# Reading a nanobody interface one substitution at a time

The target, a bacterial AraC-type arabinose-binding/dimerisation domain-containing protein: MIKAYKLYTDATGNSKVVKGYVPDRQHLPAHQLEFKETPSPAAYDWHPAPCLQYVLTLSGQLEFTTSAAQVFLLKPGDVLLAADLTGAGHKWRLLDDTPWRRAYIRLHSLEDAGFIEDQEQDPL

The starting nanobody: QVQLQESGGGLVQPGGSLRLSCAASGSISRFASLGWYRQAPGKQRELVAAIFSLGETYYADSVKGRFTISRDNAKNTVYLQMNSLKPEDTAVYYCTAQYVNQLGPYWGQGTQVTVSS

Computed backbone of the complex, before any changes:
Amino acid sequence: MIKAYKLYTDATGNSKVVKGYVPDRQHLPAHQLEFKETPSPAAYDWHPAPCLQYVLTLSGQLEFTTSAAQVFLLKPGDVLLAADLTGAGHKWRLLDDTPWRRAYIRLHSLEDAGFIEDQEQDPL
Amino acid sequence: QVQLQESGGGLVQPGGSLRLSCAASGSISRFASLGWYRQAPGKQRELVAAIFSLGETYYADSVKGRFTISRDNAKNTVYLQMNSLKPEDTAVYYCTAQYVNQLGPYWGQGTQVTVSS
Repeated sequence: MIKAYKLYTDATGNSKVVKGYVPDRQHLPAHQLEFKETPSPAAYDWHPAPCLQYVLTLSGQLEFTTSAAQVFLLKPGDVLLAADLTGAGHKWRLLDDTPWRRAYIRLHSLEDAGFIEDQEQDPL
Repeated sequence: QVQLQESGGGLVQPGGSLRLSCAASGSISRFASLGWYRQAPGKQRELVAAIFSLGETYYADSVKGRFTISRDNAKNTVYLQMNSLKPEDTAVYYCTAQYVNQLGPYWGQGTQVTVSS
């Protein structure tokens, strides 16, 4: 099981994040791969996810904030499923001097993601 | 375990003001976000306002320009100043606090705000 986060838009239009997993050795259908680099310092204000995609962080530490006032960190090796396609979305800022290097993997549908929500969402 | 207790709710006429307070049982300085949610009858809880650890604020569109969130770390208290109140602001208001990577907040018990002539 590979630890992952999922951003989604709830029924009130707010972006929320949940913890979960992607199964080991599962084949997932995907559409497009993009590698991207953003140098420090960097931040990006409120926006929804531009498309349904996995974001694999290769370098940099980021603080993400959702429009439901949740705050979480993405670190190297973290997996994010970005599915908050509507509403105010989320924002992020780069916390360290290392560029945010990541891979985007675009999906056709949420069913393709293989994401399994963790039943226990307790903090810390 | 943090306990949150709201106060300052009540009945107010349209156009009136109320100030809600939320007293925490411990330090609020380590939370990544502090906030106010509200739940009107028959509706889901919705975020009204939040204040983050570096002082940035967030407001729902329906309250921008009318509501102000603030914090006093020395008193372990979060405030919501509500001005120009409308009947649609009628709800139970809940104080919230969350650590970094805490996906569900700590919740207060709630305080009723009723805006009616």

In the starting model, the nanobody gathers around the target's stretch from Ser67 to Leu73, which runs from a loop into a strand. CDR3 pairs with that strand backbone to backbone and also reaches the target's Val17 to Lys19 and its C-terminal tail. CDR1 and the framework residues Tyr37 and Leu47 meet the target around Ala68, Ala69 and Val71, while CDR2 extends toward its Trp46, Thr65 and Lys91.

All the structures and outcomes here are computed, and none has been measured. Each round makes a substitution in the current lead, the best design up to that point, and is judged against it. Residues are numbered sequentially along each chain, not by an antibody scheme.

## Round 1: Q102R

What happens when Gln102 in the nanobody's CDR3 becomes arginine?

Q102R ranks far worse than the starting design. Gln102 rests against Pro123 in the target's tail, whereas the arginine variant has no reliable modelled pose. A longer, charged side chain may be awkward to fit here, but there are no trustworthy new contacts to confirm that. The starting design remains the current lead.

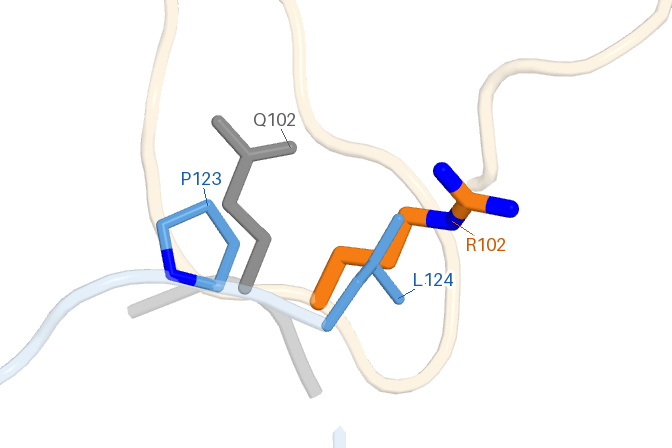
Q102R, overlaid on the earlier pose, beside the target's Pro123 and Leu124, with the old side chain in gray, the new one in orange and target residues in blue. Each close-up shows one of several predicted models, with close polar atoms joined by dashes; only those that persist from model to model count as bonds in the text.

## Round 2: L103I

Does it matter if the neighboring CDR3 residue, Leu103, is exchanged for its isomer isoleucine?

L103I is predicted to be helpful. Leu103 lies against the target's Val17, Val18 and Lys19, and its backbone hydrogen-bonds to Gln70. Ile103 keeps that bond and the packing with Val17 and Lys19, but trades Val18 for Gln121 in the tail.

Isoleucine branches closer to the backbone than leucine and favors an extended chain, so it may fit this partly hydrophobic patch better. L103I is carried forward.

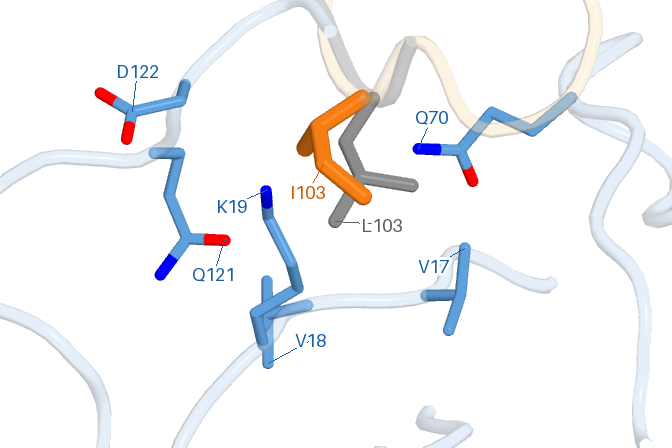
L103I among the target's Val17, Val18, Lys19, Gln70, Gln121 and Asp122.

## Round 3: Y99D

How does the design fare with aspartate in place of Tyr99 in CDR3?

Y99D underperforms badly in silico. Tyr99 leans on the target's last residue, Leu124, and with Asp99 the complex can no longer be modelled with confidence. The substitution removes an aromatic ring and puts a negative charge near a tail rich in aspartate and glutamate, so repulsion is one plausible cause. Tyr99 stays for this round.

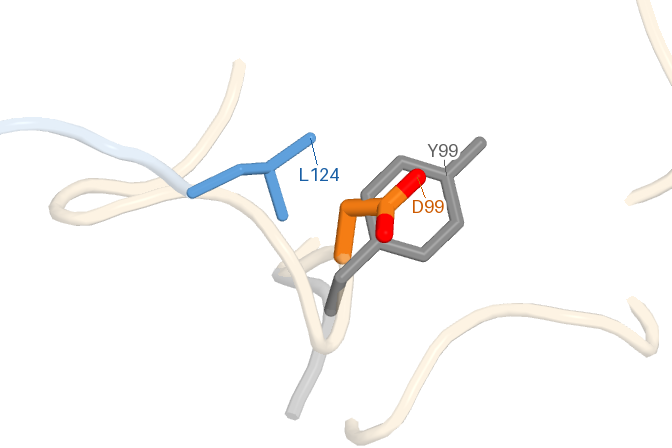
Y99D, overlaid on the earlier pose, with the target's Leu124.

## Round 4: N101K

What follows from changing Asn101, in the middle of CDR3, to lysine?

N101K is expected to hurt a great deal. Asn101 pairs its backbone with that of the target's Val71 and also hydrogen-bonds to the backbone of Leu73. The lysine variant yields no dependable pose.

A residue held this close to a strand probably has little room for a long, charged side chain, and lysine cannot accept a side-chain hydrogen bond as asparagine can. The current lead is unchanged.

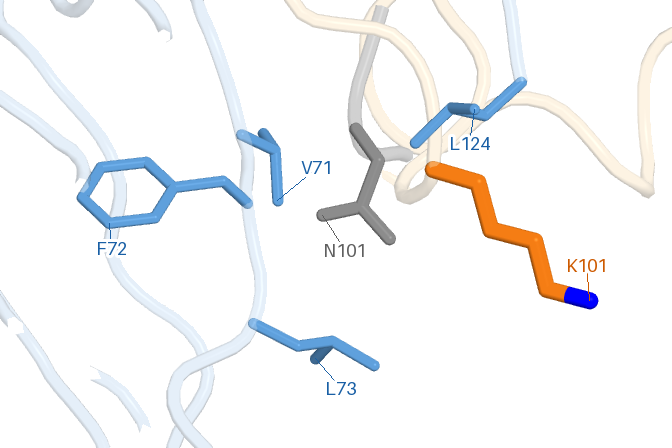
N101K next to the target's Val71, Phe72, Leu73 and Leu124.

## Round 5: I103H

What is the effect of histidine at the nanobody's position 103?

I103H ranks far worse. Where Ile103 packs with the target's Val17, Lys19 and Gln121 and bonds through its backbone to Gln70, His103 leaves the nanobody without a confident placement. A flat, polar ring is probably a poor stand-in for a compact, branched hydrocarbon against Val17 and the aliphatic stem of Lys19. Ile103 is kept.

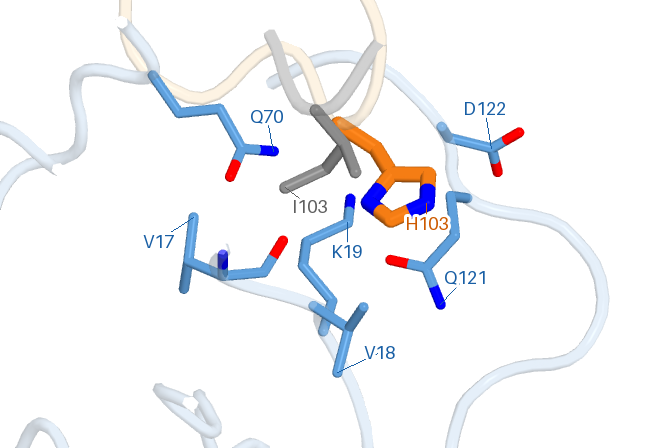
I103H with the target's Val17, Val18, Lys19, Gln70, Gln121 and Asp122.

## Round 6: F52Y

What does adding a hydroxyl group to Phe52 in CDR2, making it tyrosine, do to the design?

F52Y is predicted to be very harmful. The Phe52 ring sits on a small, largely nonpolar surface formed by the target's Thr65, Ala69 and Val71, and no convincing pose emerges for the tyrosine version. The hydroxyl may crowd that surface or be buried without a hydrogen-bonding partner. The current lead retains Phe52.

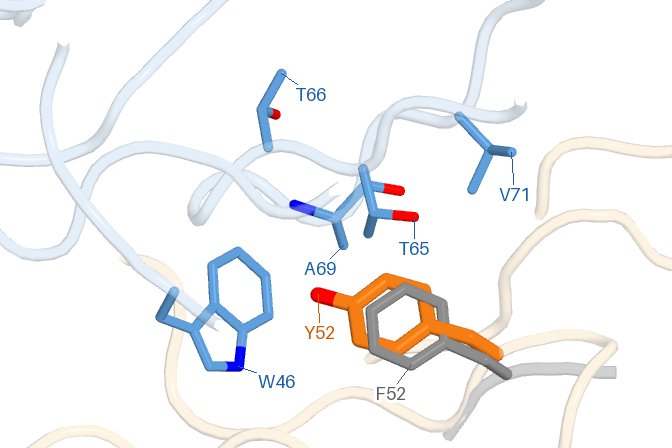
F52Y, overlaid on the earlier pose, near the target's Trp46, Thr65, Thr66, Ala69 and Val71.

## Round 7: Y99K

How does lysine compare with tyrosine at position 99 of CDR3?

Y99K outperforms the current lead in silico. Tyr99's packing against the target's Leu124 disappears, and Lys99 only grazes Val71. Nearby, the nanobody's Gln102 lets go of Pro123, while the backbone of Ile103 gains a hydrogen bond to the target's Asp122.

The aromatic ring is evidently dispensable. With aspartate ranking so poorly at the same position, a reasonable inference is that positive charge suits the acidic tail, although Lys99 forms no modelled salt bridge. The benefit may also come from the tail settling differently against CDR3. Y99K joins L103I in the current lead.

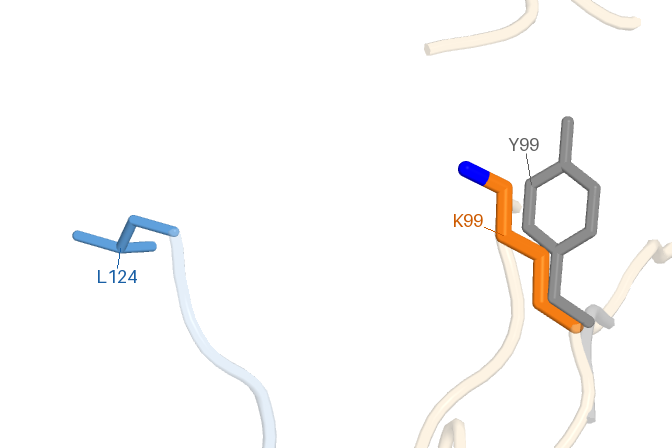
Y99K shown with the target's Leu124.

## Round 8: E56D

What happens when Glu56 in CDR2 is shortened to aspartate?

E56D is expected to help. Glu56 forms a salt bridge with the target's Lys91, but it also lies close to the like charge of Asp45. Asp56 preserves the salt bridge and is no longer close to Asp45. Elsewhere in CDR2, Leu54 now packs against the target's Arg93, and Tyr58 against Ala88.

The shorter side chain seems to keep the attraction while shedding the repulsion, perhaps letting the loop sit more snugly. E56D is carried forward alongside Y99K and L103I.

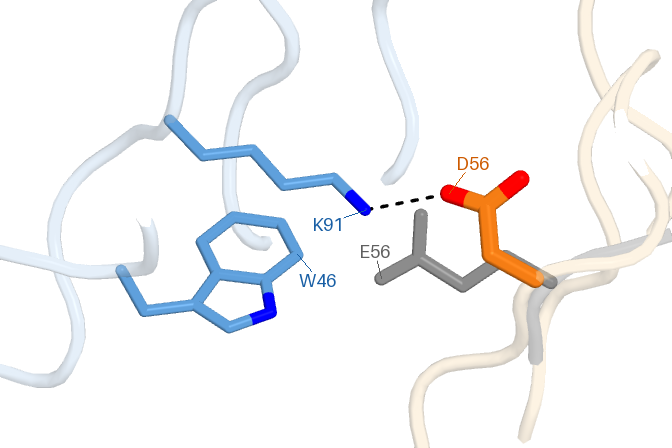
E56D beside the target's Trp46 and Lys91.

## Round 9: D56W

How does tryptophan fare at that same CDR2 position?

D56W ranks far worse. Asp56 pairs with the target's Lys91, whereas the Trp56 variant has no credible modelled pose. Tryptophan cannot form the salt bridge and adds considerable bulk, and either change could be responsible. Asp56 stays.

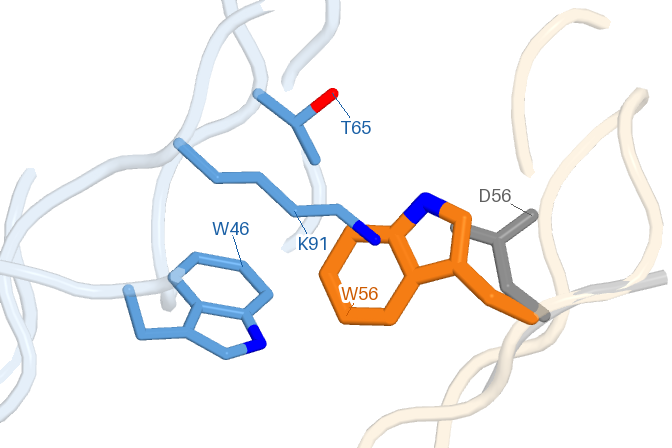
D56W, overlaid on the earlier pose, with the target's Trp46, Thr65 and Lys91.

## Round 10: F52S

What if the nanobody's Phe52 gives way to a small, polar serine?

F52S underperforms in silico. The nanobody adopts a different pose, in which Ser52 hydrogen-bonds to the backbone of the target's Pro50 and touches Leu85, replacing the ring's contacts with Thr65, Ala69 and Val71.

Those new contacts belong to another arrangement, so they are not additions to the existing interface. Together with the tyrosine result, this suggests that a purely nonpolar ring helps hold the original pose. Phe52 is retained.

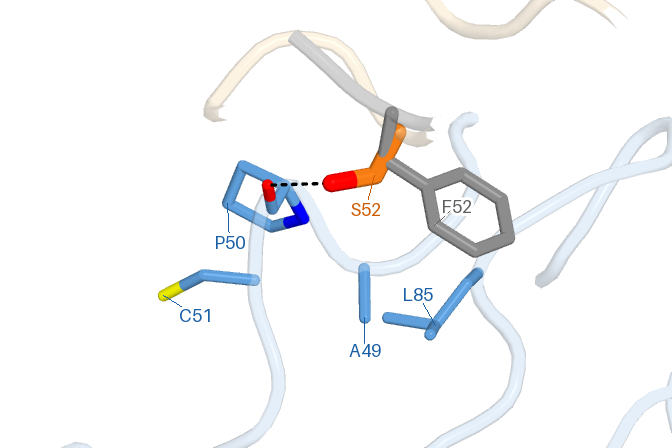
F52S near the target's Ala49, Pro50, Cys51 and Leu85, with the earlier binder overlaid on the variant's pose.

## Round 11: I103L

With Lys99 and Asp56 in place, what does returning the nanobody's Ile103 to leucine do?

I103L is predicted to be strongly harmful. Leu103 keeps the backbone hydrogen bonds to the target's Gln70 and Asp122, but packs against Val18 instead of Gln121. In addition, the nanobody's Asn101 loses a backbone hydrogen bond to Lys19 that the current lead has.

The direction agrees with round 2, and the lost bond hints that the branching at 103 helps position the rest of CDR3. These modest contact changes do not fully explain so large a drop. Ile103 remains.

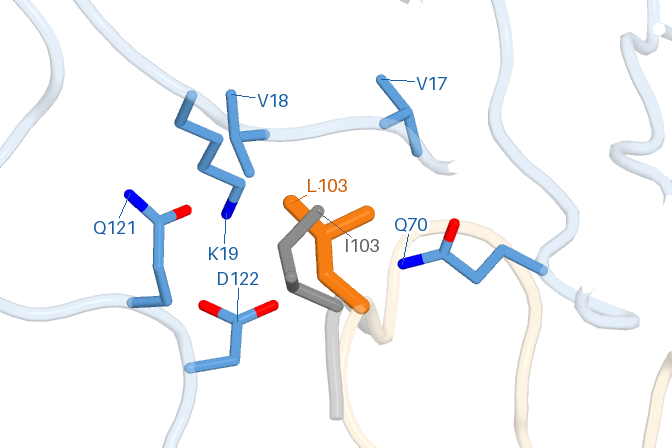
I103L among the target's Val17, Val18, Lys19, Gln70, Gln121 and Asp122.

## Round 12: Q102R

How does arginine at CDR3 position 102 behave in the present background?

Q102R ranks worse, though less severely than in round 1. Gln102 now only brushes the target's Val71 and Asp122. Arg102 packs against Asp122, but no salt bridge appears despite the opposite charges.

The contacts do not explain the decline. They do show that bringing a positive residue to the acidic tail is not enough to improve a design. The current lead keeps Gln102.

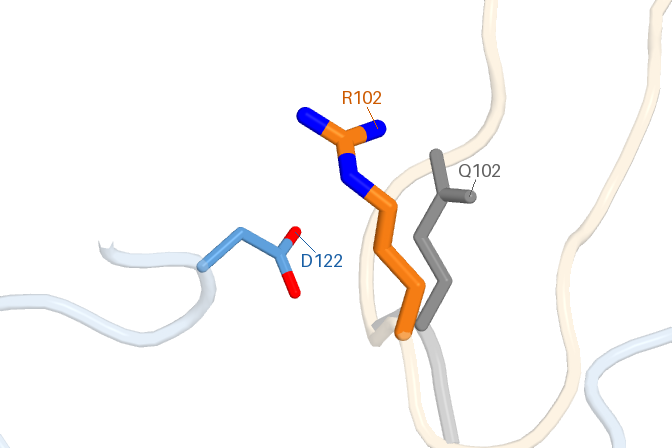
Q102R next to the target's Asp122.

## Round 13: I103W

What comes of replacing the nanobody's Ile103 with the larger tryptophan?

I103W is expected to hurt substantially. Trp103 lies against the target's Lys19 and Asp122, giving up the packing with Val17 and Gln121 and the backbone bonds to Gln70 and Asp122. The nanobody also loses the backbone hydrogen bonds from Asn101 to Lys19 and from Gly104 to Asp122.

The indole is probably too large for the space and displaces the neighboring backbone. As leucine and histidine also suggest, shape seems to matter here along with hydrophobicity. The substitution is dropped.

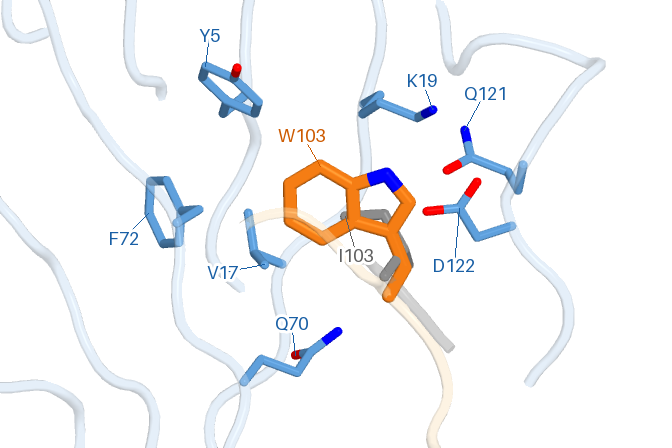
I103W with the target's Tyr5, Val17, Lys19, Gln70, Phe72, Gln121 and Asp122.

## Round 14: L54N

What is the effect of turning Leu54 in CDR2 into asparagine?

L54N is predicted to be harmless, ranking about level with the current lead. Leu54 rests against the target's Arg93, while Asn54 makes no consistent contact with the target. That packing therefore seems to contribute little, and it is unlikely to be the main source of the gain from E56D. With no improvement, Leu54 stays.

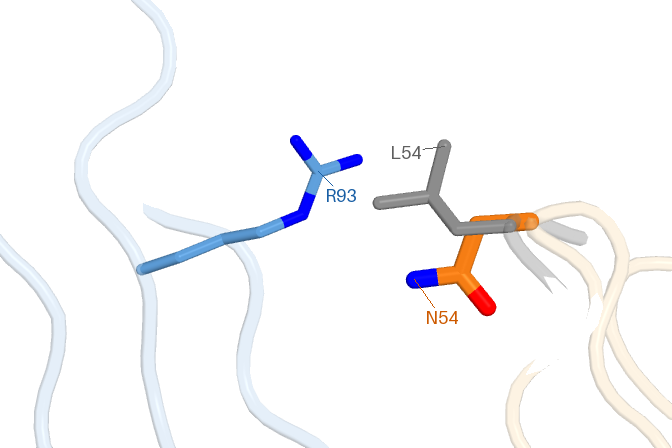
L54N beside the target's Arg93.

## Round 15: N101S

How does serine compare with Asn101 in CDR3?

N101S underperforms in silico. Ser101 reproduces the asparagine's contacts: backbone hydrogen bonds with the target's Lys19 and Val71, packing against Phe72 and a hydrogen bond to the backbone of Leu73. The only loss is in CDR1, where Ser33 no longer packs against the target's Ala69.

The contacts leave this result largely unexplained. Asparagine may simply fill the space better than either the smaller serine or the longer lysine. Asn101 is kept.

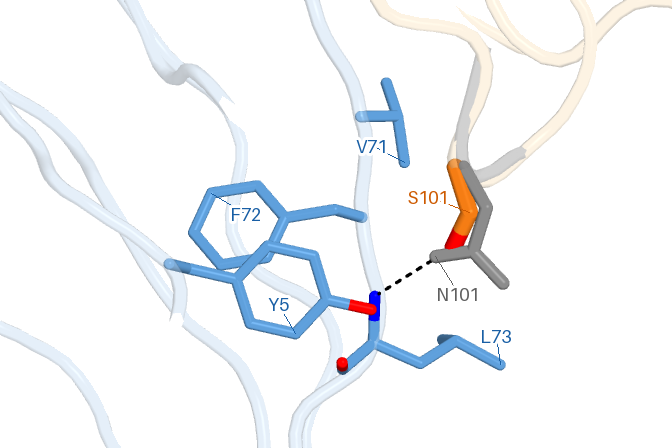
N101S near the target's Tyr5, Val71, Phe72 and Leu73.

## The resulting design: E56D/Y99K/L103I

The best design overall carries E56D/Y99K/L103I. It ranks far better than the starting nanobody, and its interface is predicted with confidence.

Its sequence: QVQLQESGGGLVQPGGSLRLSCAASGSISRFASLGWYRQAPGKQRELVAAIFSLGDTYYADSVKGRFTISRDNAKNTVYLQMNSLKPEDTAVYYCTAQKVNQIGPYWGQGTQVTVSS

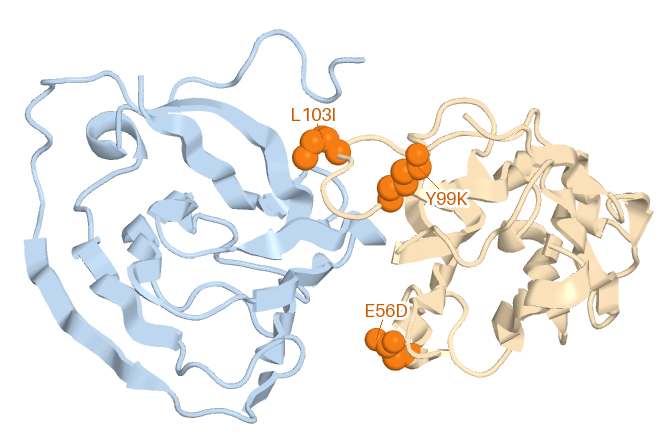
The whole final complex, with the target in pale blue, the nanobody in pale orange and the side chains that differ from the start as orange spheres.

## What this target wants from a binder

The predictions favor a CDR3 whose backbone is stitched to the target's Lys19, Gln70, Val71 and Asp122. The nanobody's Asn101 and Ile103 carry much of this network, with help from Gly104. Position 101 does best with a mid-sized polar amide rather than serine or lysine. Position 103 favors compact, beta-branched isoleucine against the target's Val17, Lys19 and Gln121, over leucine, histidine or tryptophan. Near the acidic tail, lysine is preferred at 99 and aspartate is best avoided, yet neutral glutamine ranks above arginine at 102.

In CDR2, the models favor phenylalanine at 52, on the target's Thr65, Ala69 and Val71, and disfavor both tyrosine and serine. At 56 they favor a short acid that reaches the target's Lys91 while staying clear of Asp45, and they count heavily against tryptophan. Position 54 looks more forgiving, at least of asparagine.

The nanobody's Ala32, Ser33, Tyr37, Gln44, Leu47, Tyr58, Gln98 and Val100 also touch the target, but their preferences are untested. Overall, the predictions reward side chains that fit closely and preserve the backbone hydrogen bonds, and they penalize added bulk at positions 52, 56, 101 and 103.